Refining an antibody against a bacterial DUF3168 protein

The target, a bacterial DUF3168 domain-containing protein: MEEWENTLKEIFNEIDDYLEDMYGGLYPLHPSRSSRGATANKSYDGLFDVGASFSAGYGSQYGRGWIFDIHIATLTQVSSDIRDKIYDDAVRILQALLSEHYPDRNIRVEKDGSVFKIFGDLKILYKKPD

The starting antibody Fv, its heavy (HC) and light (LC) chains each numbered sequentially: VH: QVQLQQSGPGLVKPSGTLSLTCAVSGASIKRYSPLSWVRQSPGRGLEWIGGILTIGLSDYSPSLKSRVTMSVDQPKNQFSLHLTSVTAADTAVYYCARRRRGLDYWGQGTLVTVSS VL: DIQLTQSPSSLSVSVGDRVTITCRASQAIYKNLAWYQQKPGKAPKLLLYAHNKLASGVPSRFSGSGSGTDFTLTISSLQPEDFATYYCQHSDLSYFFGGGTKVEIK

A model of the two together, with the target as the first chain:
Amino acid sequence: MEEWENTLKEIFNEIDDYLEDMYGGLYPLHPSRSSRGATANKSYDGLFDVGASFSAGYGSQYGRGWIFDIHIATLTQVSSDIRDKIYDDAVRILQALLSEHYPDRNIRVEKDGSVFKIFGDLKILYKKPD
Amino acid sequence: QVQLQQSGPGLVKPSGTLSLTCAVSGASIKRYSPLSWVRQSPGRGLEWIGGILTIGLSDYSPSLKSRVTMSVDQPKNQFSLHLTSVTAADTAVYYCARRRRGLDYWGQGTLVTVSS
Amino acid sequence: DIQLTQSPSSLSVSVGDRVTITCRASQAIYKNLAWYQQKPGKAPKLLLYAHNKLASGVPSRFSGSGSGTDFTLTISSLQPEDFATYYCQHSDLSYFFGGGTKVEIK
């Protein structure tokens, strides 16, 4: 659990750096967001909050896994075209970094309905969720 | 401070392979290291060749994709370009560049001439 | 592929002039555009990113505007060091450059 979550946080920090570099100047920050670099946690500052949440997989074609999510902290309406581009870039990076961290495991990132899901050979990497 | 230092031969024979190396100093190349190659010729101006997003993930210009590869040697802190089957049309000044907010750091440039 | 068309290809101007350079994309690029300055024999230098954000150390006389397909770089009062060639670039992973605009002394 802690090792997997720490590795995911490292990966998400690298994705956050990419997204902030590439897209972070496109929209004004939500009034409640701190400027990039103003906090110790990249998910709490700048334009992007990159994370994942565990899913037990009930009703999912992919089963248990983690739902990958990017929150864009702006009041401006973000077009579906740019949102799709942001996710495409981020998912490409996520898959590459997962493959590098876990070269002996079959871990995949795929669209499952309206969300992206991290799944596959994850059993030994995490304990049970609450 | 971060600097990009280019090296490689300035003369390449037709149908040969153009090979250039960009050494990064002042910072380590990490997994997320968005580095690119750009070239410039009098007739075509600036042309993006391709780049890496992270180690193991590269994008290439559609017009060059079949002839170009890029690689990172992380222990040596180096980023390389290989362009195969070159012709006179590939004669240009080649730049490596790092990307944060646009291409904010550039190498010094290397003139590569394709000639018999 | 996104093509970027810059205009004019060159202009002759005097110190103190207001200079406007345009960049048109073949399809909407949604503000993800950069501007570069290049002097003879030198590598390009980043001026603006995200179409209107100044790069570090760039003077405030440089500004950018636009949206969708049409973008402009403006120099409010040209200085002697601003005679150069200027390029726009779509600054995502598929980086296509404009053809350049040469700003030269009259």
């Amino acid at each position: 659990m802690e090792e997997w979550e720490n590795t995911l946080k490292e990966i998400f920090n690298e994705i956050d750096d990419y997204l902030e570099d590439m897209y972070g100047g496109l929209y004004p920050l939500h009034p409640s967001r701190s400027s990039r670099g103003a906090t110790a946690n990249k998910s709490y500052d700048g334009l992007f909050d990159v994370g994942a949440s565990f899913s037990a997989g009930y009703g999912s074609q992919y089963g248990r896994g983690w739902i990958f999510d990017i929150h864009i902290a702006t009041l401006t309406q973000v077009s579906s075209d740019i949102r799709d581009k942001i996710y495409d870039d981020a998912v490409r990076i996520l898959q590459a970094l997962l493959s590098e961290h876990y070269p002996d495991r079959n871990i995949r990132v795929e669209k499952d309905g309206s969300v992206f899901k991290i799944f596959g050979d994850l059993k030994i990497l995490y304990k049970k969720p609450d | 401070q971060v600097q990009l230092q280019q090296s490689g031969p300035g003369l390449v024979k037709p149908s040969g392979t153009l090979s250039l190396t960009c050494a990064v100093s002042g910072a380590s190349i990490k997994r997320y290291s968005p580095l690119s190659w750009v070239r410039q010729s009098p007739g075509r101006g600036l042309e993006w060749i391709g780049g890496i997003l992270t180690i193991g993930l590269s994008d290439y210009s559609p017009s060059l994709k079949s002839r170009v590869t890029m690689s990172v040697d992380q222990p040596k802190n180096q980023f390389s370009l290989h362009l195969t089957s070159v012709t006179a049309a590939d004669t240009a000044v080649y730049y490596c560049a790092r990307r944060r907010r646009g291409l904010d750091y550039w190498g010094q440039g290397t003139l590569v001439t394709v000639s018999s | 592929d996104i093509q970027l068309t810059q205009s004019p290809s060159s202009l002759s101007v005097s110190v103190g002039d207001r200079v406007t350079i345009t960049c048109r994309a073949s399809q909407a690029i949604y503000k993800n555009l950069a501007w570069y300055q290049q002097k003879p024999g030198k590598a390009p230098k980043l001026l603006l990113y995200a179409h209107n954000k100044l790069a570090s150390g760039v003077p405030s006389r440089f500004s950018g505007s636009g949206s969708g397909t049409d973008f402009t770089l403006t120099i409010s009062s040209l200085q002697p060091e601003d005679f150069a060639t200027y390029y726009c670039q779509h600054s995502d992973l598929s980086y296509f450059f404009g053809g350049g605009t040469k700003v030269e002394i009259k």

All structures and binding outcomes here are computed predictions, not laboratory measurements.

What does LC D92V/L93Y do to the starting design, the parent for this step? In CDR-L3, Asp92 grazes target Lys85 and Leu93 has no lasting contact. The pair is predicted to be harmless but no improvement, so the parent stays. Val92 meets target Tyr23, and Tyr93 hydrogen-bonds to the backbone of target Asp81 and Ile82. Losses elsewhere, including HC Tyr32's hydrogen bond to target Asp21, may cancel these gains.

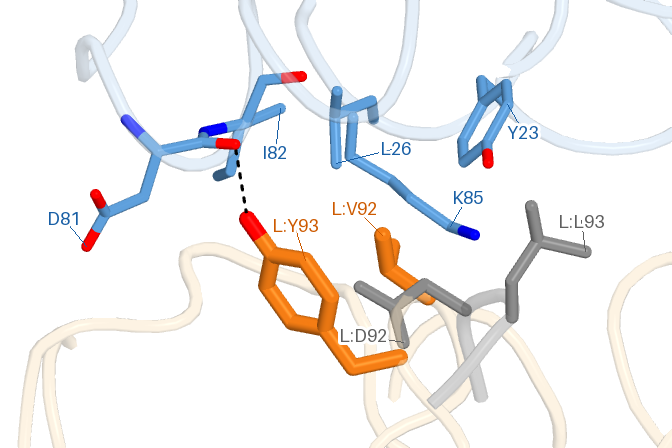
LC D92V/L93Y near target Tyr23, Ile82 and Lys85, with old side chains gray, new ones orange and target residues blue. Dashes in these pictures mark polar contacts in a single prediction; the text follows the consensus of the predictions, so the two can differ.

How does HC L57R/R99K fare? Leu57 in CDR-H2 lies against target Arg92, and Arg99 in CDR-H3 against target Met22. This step is predicted to be harmful. No reliable pose emerges, though a positive charge beside target Arg92 is a plausible liability.

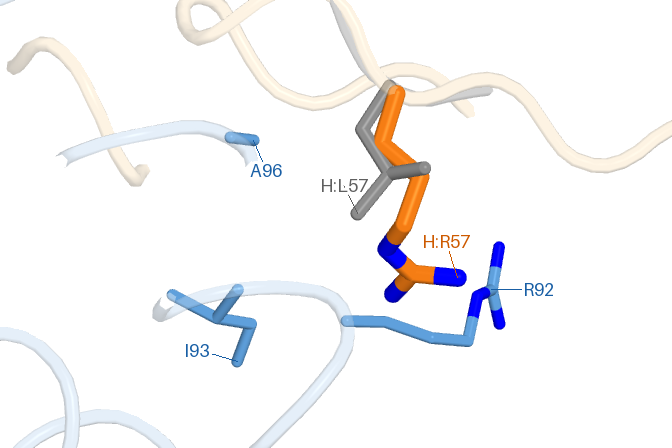
HC L57R overlaid on the parent's pose, beside target Arg92, Ile93 and Ala96.

What about HC R31L/L53Y with LC L93F? HC Arg31 in CDR-H1 forms salt bridges with target Glu14 and Glu100, HC Leu53 rests on target Tyr18 and Ile93, and LC Leu93 has no stable partner. The combination is predicted to be very harmful. Its binding mode is uncertain, but leucine cannot pair with glutamates, and tyrosine may crowd the space at HC 53.

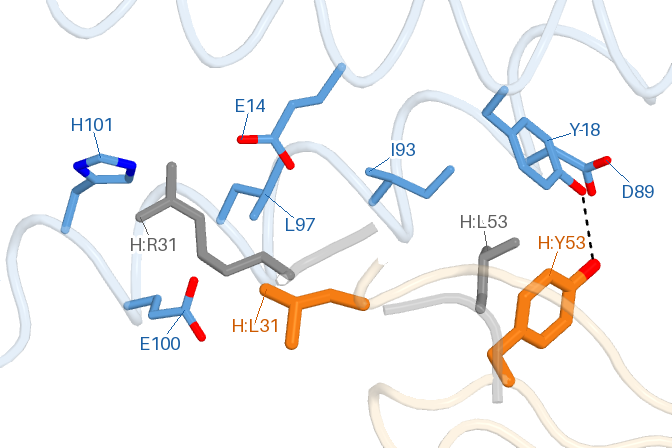
HC R31L/L53Y near target Glu14, Tyr18, Ile93 and Glu100.

Where does HC S58N/R100Y/R101K lead? Ser58 brushes target Arg92, Arg100 leans on target Asp21, and Arg101 sits near the like-charged target Arg36. These changes are predicted to be harmful. Without a trustworthy pose the cause stays open, although removing a positive charge near target Asp21 could contribute.

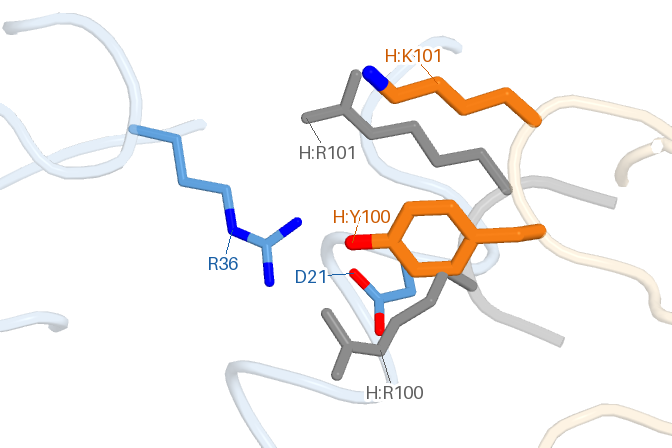
HC R100Y/R101K near target Asp21 and Arg36.

What happens with HC L53P/L57I? These CDR-H2 leucines cover target Tyr18, Ile93 and Arg92. The step is predicted to be severely harmful. The model settles on no convincing arrangement. Both replacements are nonpolar, so shape may matter: proline constrains the backbone, and isoleucine branches closer to it than leucine does.

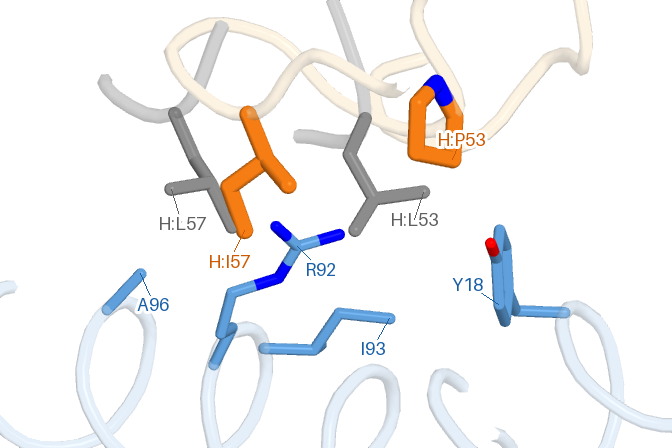
HC L53P/L57I near target Tyr18, Arg92 and Ile93.

What is the effect of HC Y32N/R99V/R100V? Tyr32 in CDR-H1 spans target Glu14, Asp17 and Tyr18 and hydrogen-bonds to Asp21, while the arginines touch target Met22 and Asp21. Together the changes are predicted to be harmful. Asn32 only skims target Asp21 and Val99 loses its contact, although Val100 still reaches Asp21. The shorter side chains probably cover too little surface.

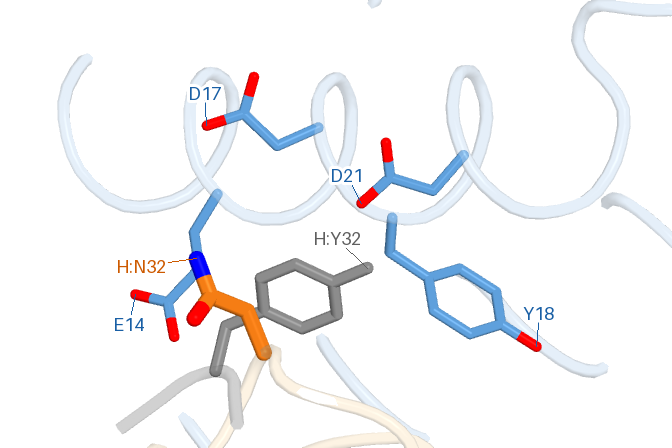
HC Y32N beside target Glu14, Asp17, Tyr18 and Asp21.

How does HC Y32W/L57R with LC S91D compare? HC Tyr32 lies along the target's Glu14 to Asp21 stretch, HC Leu57 meets target Arg92, and LC Ser91 grazes target Met22. The predicted effect is harmful. HC Trp32 reaches target Ile93, Ala96 and Leu97, and HC Arg57 pairs with target Asp89, while LC Asp91 finds no steady partner. The pose shifts and HC Asp59 loses its salt bridge to target Arg92, which may outweigh the new contacts.

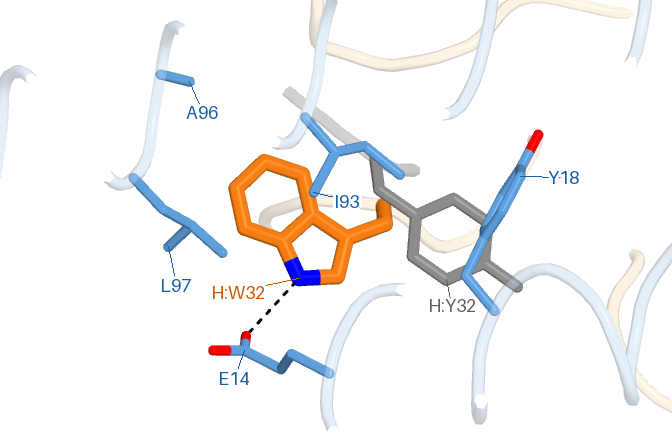
HC Y32W near target Glu14, Tyr18, Ile93 and Leu97, with the parent overlaid on the new pose.

What follows from HC Y32I with LC K31R/D92N? HC Tyr32 contacts target Tyr18 and its acidic neighbors, whereas LC Lys31 and Asp92 only skim target Leu26 and Lys85, respectively. This step is predicted to be helpful, and it becomes the parent. HC Ile32 nestles against target Tyr18 and Ile93. LC Arg31 hydrogen-bonds to the backbone of target Leu26, and LC Asn92 to that of Met22 while touching Tyr23. Firmer light-chain anchoring is a likely reason, though no change is tested alone.

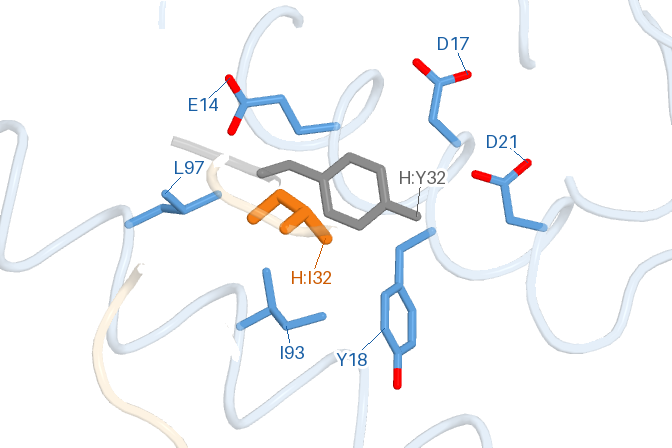
HC Y32I near target Asp17, Tyr18, Asp21 and Ile93.

What does HC I32K/S58D/D59W do to this parent? Ile32 sits on target Tyr18 and Ile93, while target Arg92 takes a backbone hydrogen bond with Ser58 and a salt bridge with Asp59. The trio is predicted to be harmful. Asp58 keeps the backbone bond, but Lys32 and Trp59 touch only target Tyr18. Giving up the salt bridge and the Ile93 contact probably costs more than the tryptophan returns.

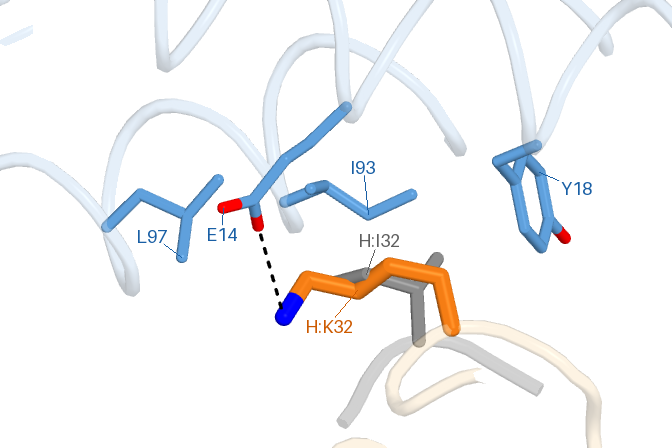
HC I32K near target Glu14, Tyr18, Ile93 and Leu97.

And HC L57Q/S58M? Leu57 now lies across target Arg92 and Ile93, next to Ser58 and its backbone bond to Arg92. The prediction is that this pair is very harmful. No dependable pose is available to explain it, but polar glutamine may suit that largely nonpolar contact poorly.

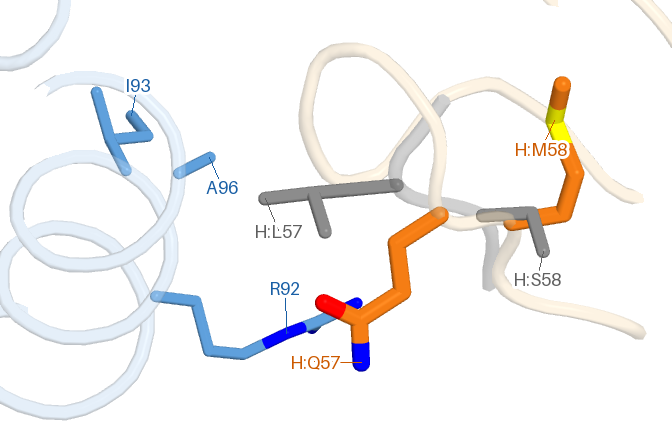
HC L57Q/S58M overlaid on the parent's pose, near target Arg92, Ile93 and Ala96.

How does HC I32H with LC N32G turn out? HC Ile32 contacts target Tyr18 and Ile93, and LC Asn32 in CDR-L1 rests on target Leu26. The pair is predicted to be helpful and is carried forward as the parent. HC His32 lies against target Asp17 and Tyr18, where a compact polar ring may suit the mixed acidic and aromatic surface. LC Gly32 hardly reaches target Leu26, but perhaps gives the loop room, since LC Tyr30 now meets target Tyr27. Either change could be responsible.

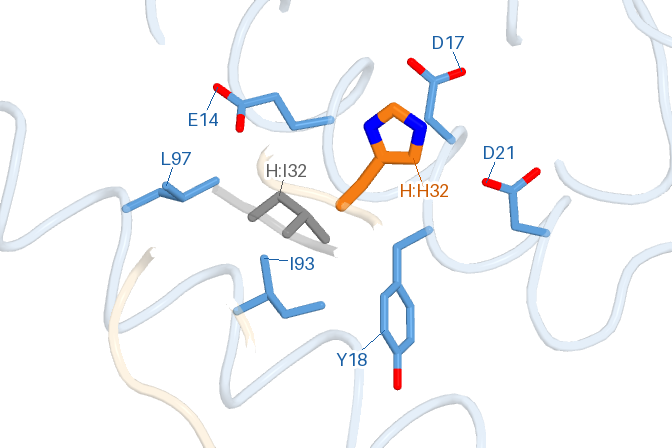
HC I32H near target Asp17, Tyr18, Asp21 and Ile93.

What comes of HC P34V/R100V with LC L93G? HC Pro34 touches target Met22, HC Arg100 now forms a salt bridge with target Asp21, and LC Leu93 covers target Ile82 and Lys85. This set is predicted to be harmful. HC Val34 meets target Tyr18 instead, HC Val100 makes only glancing contact, and LC Gly93 makes none that lasts. HC Asp59 also loses a salt bridge to target Lys85, so both charge pairing and nonpolar coverage probably suffer.

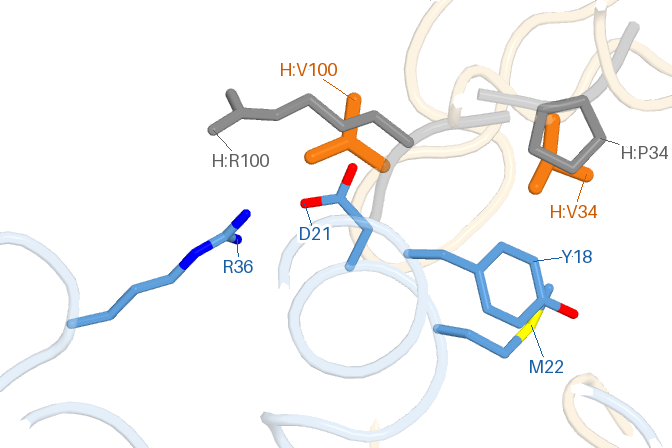
HC P34V/R100V near target Tyr18, Asp21, Met22 and Arg36.

What about LC R31M/N92D/L93S? Arg31 rests on target Leu26 and Pro28, Asn92 hydrogen-bonds to the backbone of target Met22, and Leu93 lies on target Ile82 and Lys85. These changes are predicted to be strongly harmful. In a shifted pose, Met31 reaches target Tyr23, Leu26, Ile82 and Lys85, but Asp92 and Ser93 merely brush Lys85. Aspartate lacks asparagine's hydrogen-bond donor, which may help explain why CDR-L3 loses its hold.

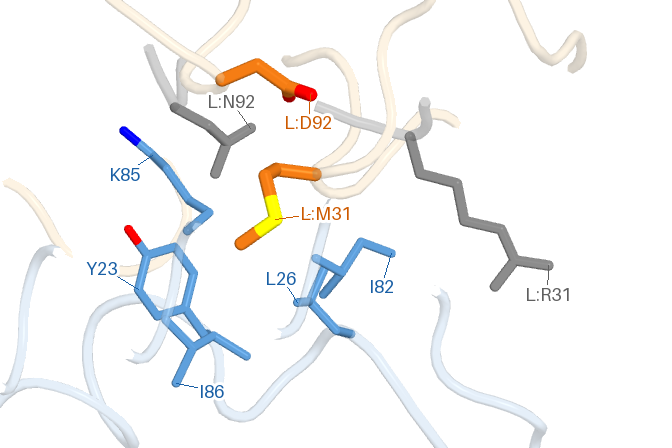
LC R31M/N92D near target Tyr23, Leu26, Ile82 and Lys85, with the parent overlaid on the new pose.

How does the parent respond to HC R31L/I55R/L57W? Arg31 pairs with target Glu14 and Glu100, Ile55 touches target Leu97, and Leu57 spans target Arg92, Ile93 and Ala96. The step is predicted to be highly harmful. Leu31 touches target Leu97 but forms no salt bridges, Arg55 scarcely engages, and Trp57 lands on target Lys85. The design appears to lose both a charged anchor and its close fit along the helix.

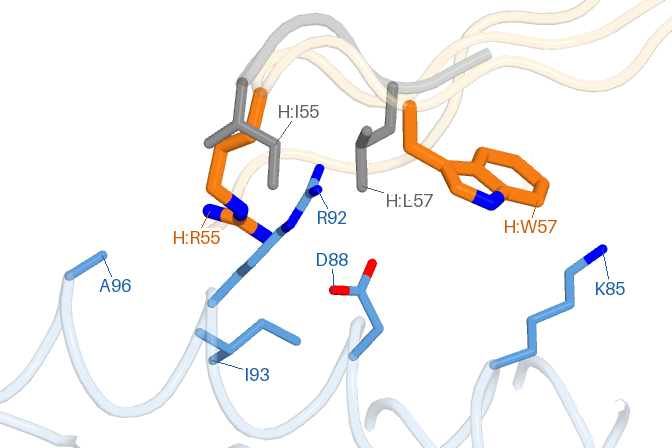
HC I55R/L57W near target Lys85, Arg92, Ile93 and Ala96, with the parent overlaid on the new pose.

What is the result of HC R99V with LC K53N? HC Arg99 lies against target Met22 and hydrogen-bonds to its backbone, while LC Lys53 has no persistent contact. The pair is predicted to be harmful. HC Val99 still touches target Met22 but loses the hydrogen bond, and LC Asn53 stays unengaged. That lost bond is the likeliest cause, even though HC Arg101 gains backbone bonds to target Glu20 and Asp21.

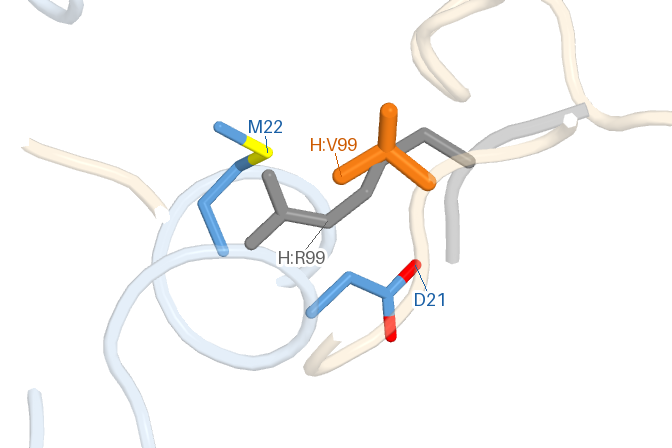
HC R99V beside target Asp21 and Met22.

The best design overall carries HC Y32H and LC K31R/N32G/D92N. It is predicted to bind far better than the start, with moderate confidence in the modelled interface.

Its sequence: VH: QVQLQQSGPGLVKPSGTLSLTCAVSGASIKRHSPLSWVRQSPGRGLEWIGGILTIGLSDYSPSLKSRVTMSVDQPKNQFSLHLTSVTAADTAVYYCARRRRGLDYWGQGTLVTVSS VL: DIQLTQSPSSLSVSVGDRVTITCRASQAIYRGLAWYQQKPGKAPKLLLYAHNKLASGVPSRFSGSGSGTDFTLTISSLQPEDFATYYCQHSNLSYFFGGGTKVEIK

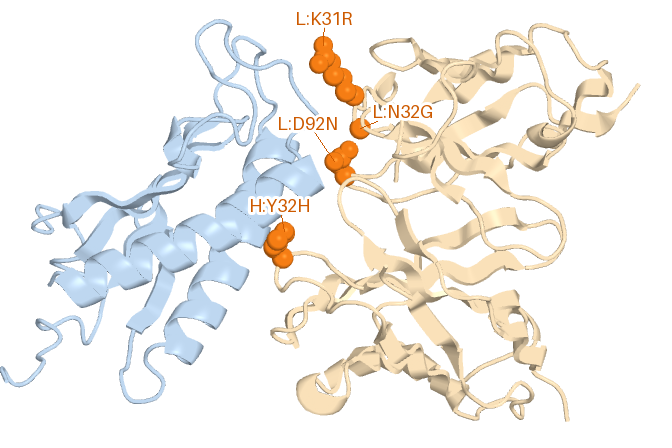
The final complex, with the target pale blue, the antibody pale orange and side chains that differ from the start as orange spheres.

So what does this target want from a binder? The predictions favor complementary charges: HC Arg31 for target Glu14 and Glu100, HC Arg100 for target Asp21, and HC Asp59 for target Lys85 and Arg92. They favor aliphatic side chains, HC Leu53, Ile55 and Leu57, on the helical surface around target Tyr18, Ile93, Ala96 and Leu97, with a compact histidine at HC 32 beside target Asp17 and Tyr18.

They also favor hydrogen-bond donors, HC Arg99 and LC Asn92, at the backbone of target Met22. LC Tyr30 and Arg31 cover the target loop from Leu26 to Pro28, with a small residue at LC 32, and LC Leu93 covers target Ile82 and Lys85. Because changes always came in groups, each preference is an inference. On that basis, avoid replacing the CDR-H2 leucines, stripping the arginines from CDR-H1 and CDR-H3, or trading salt bridges and backbone hydrogen bonds for bulk.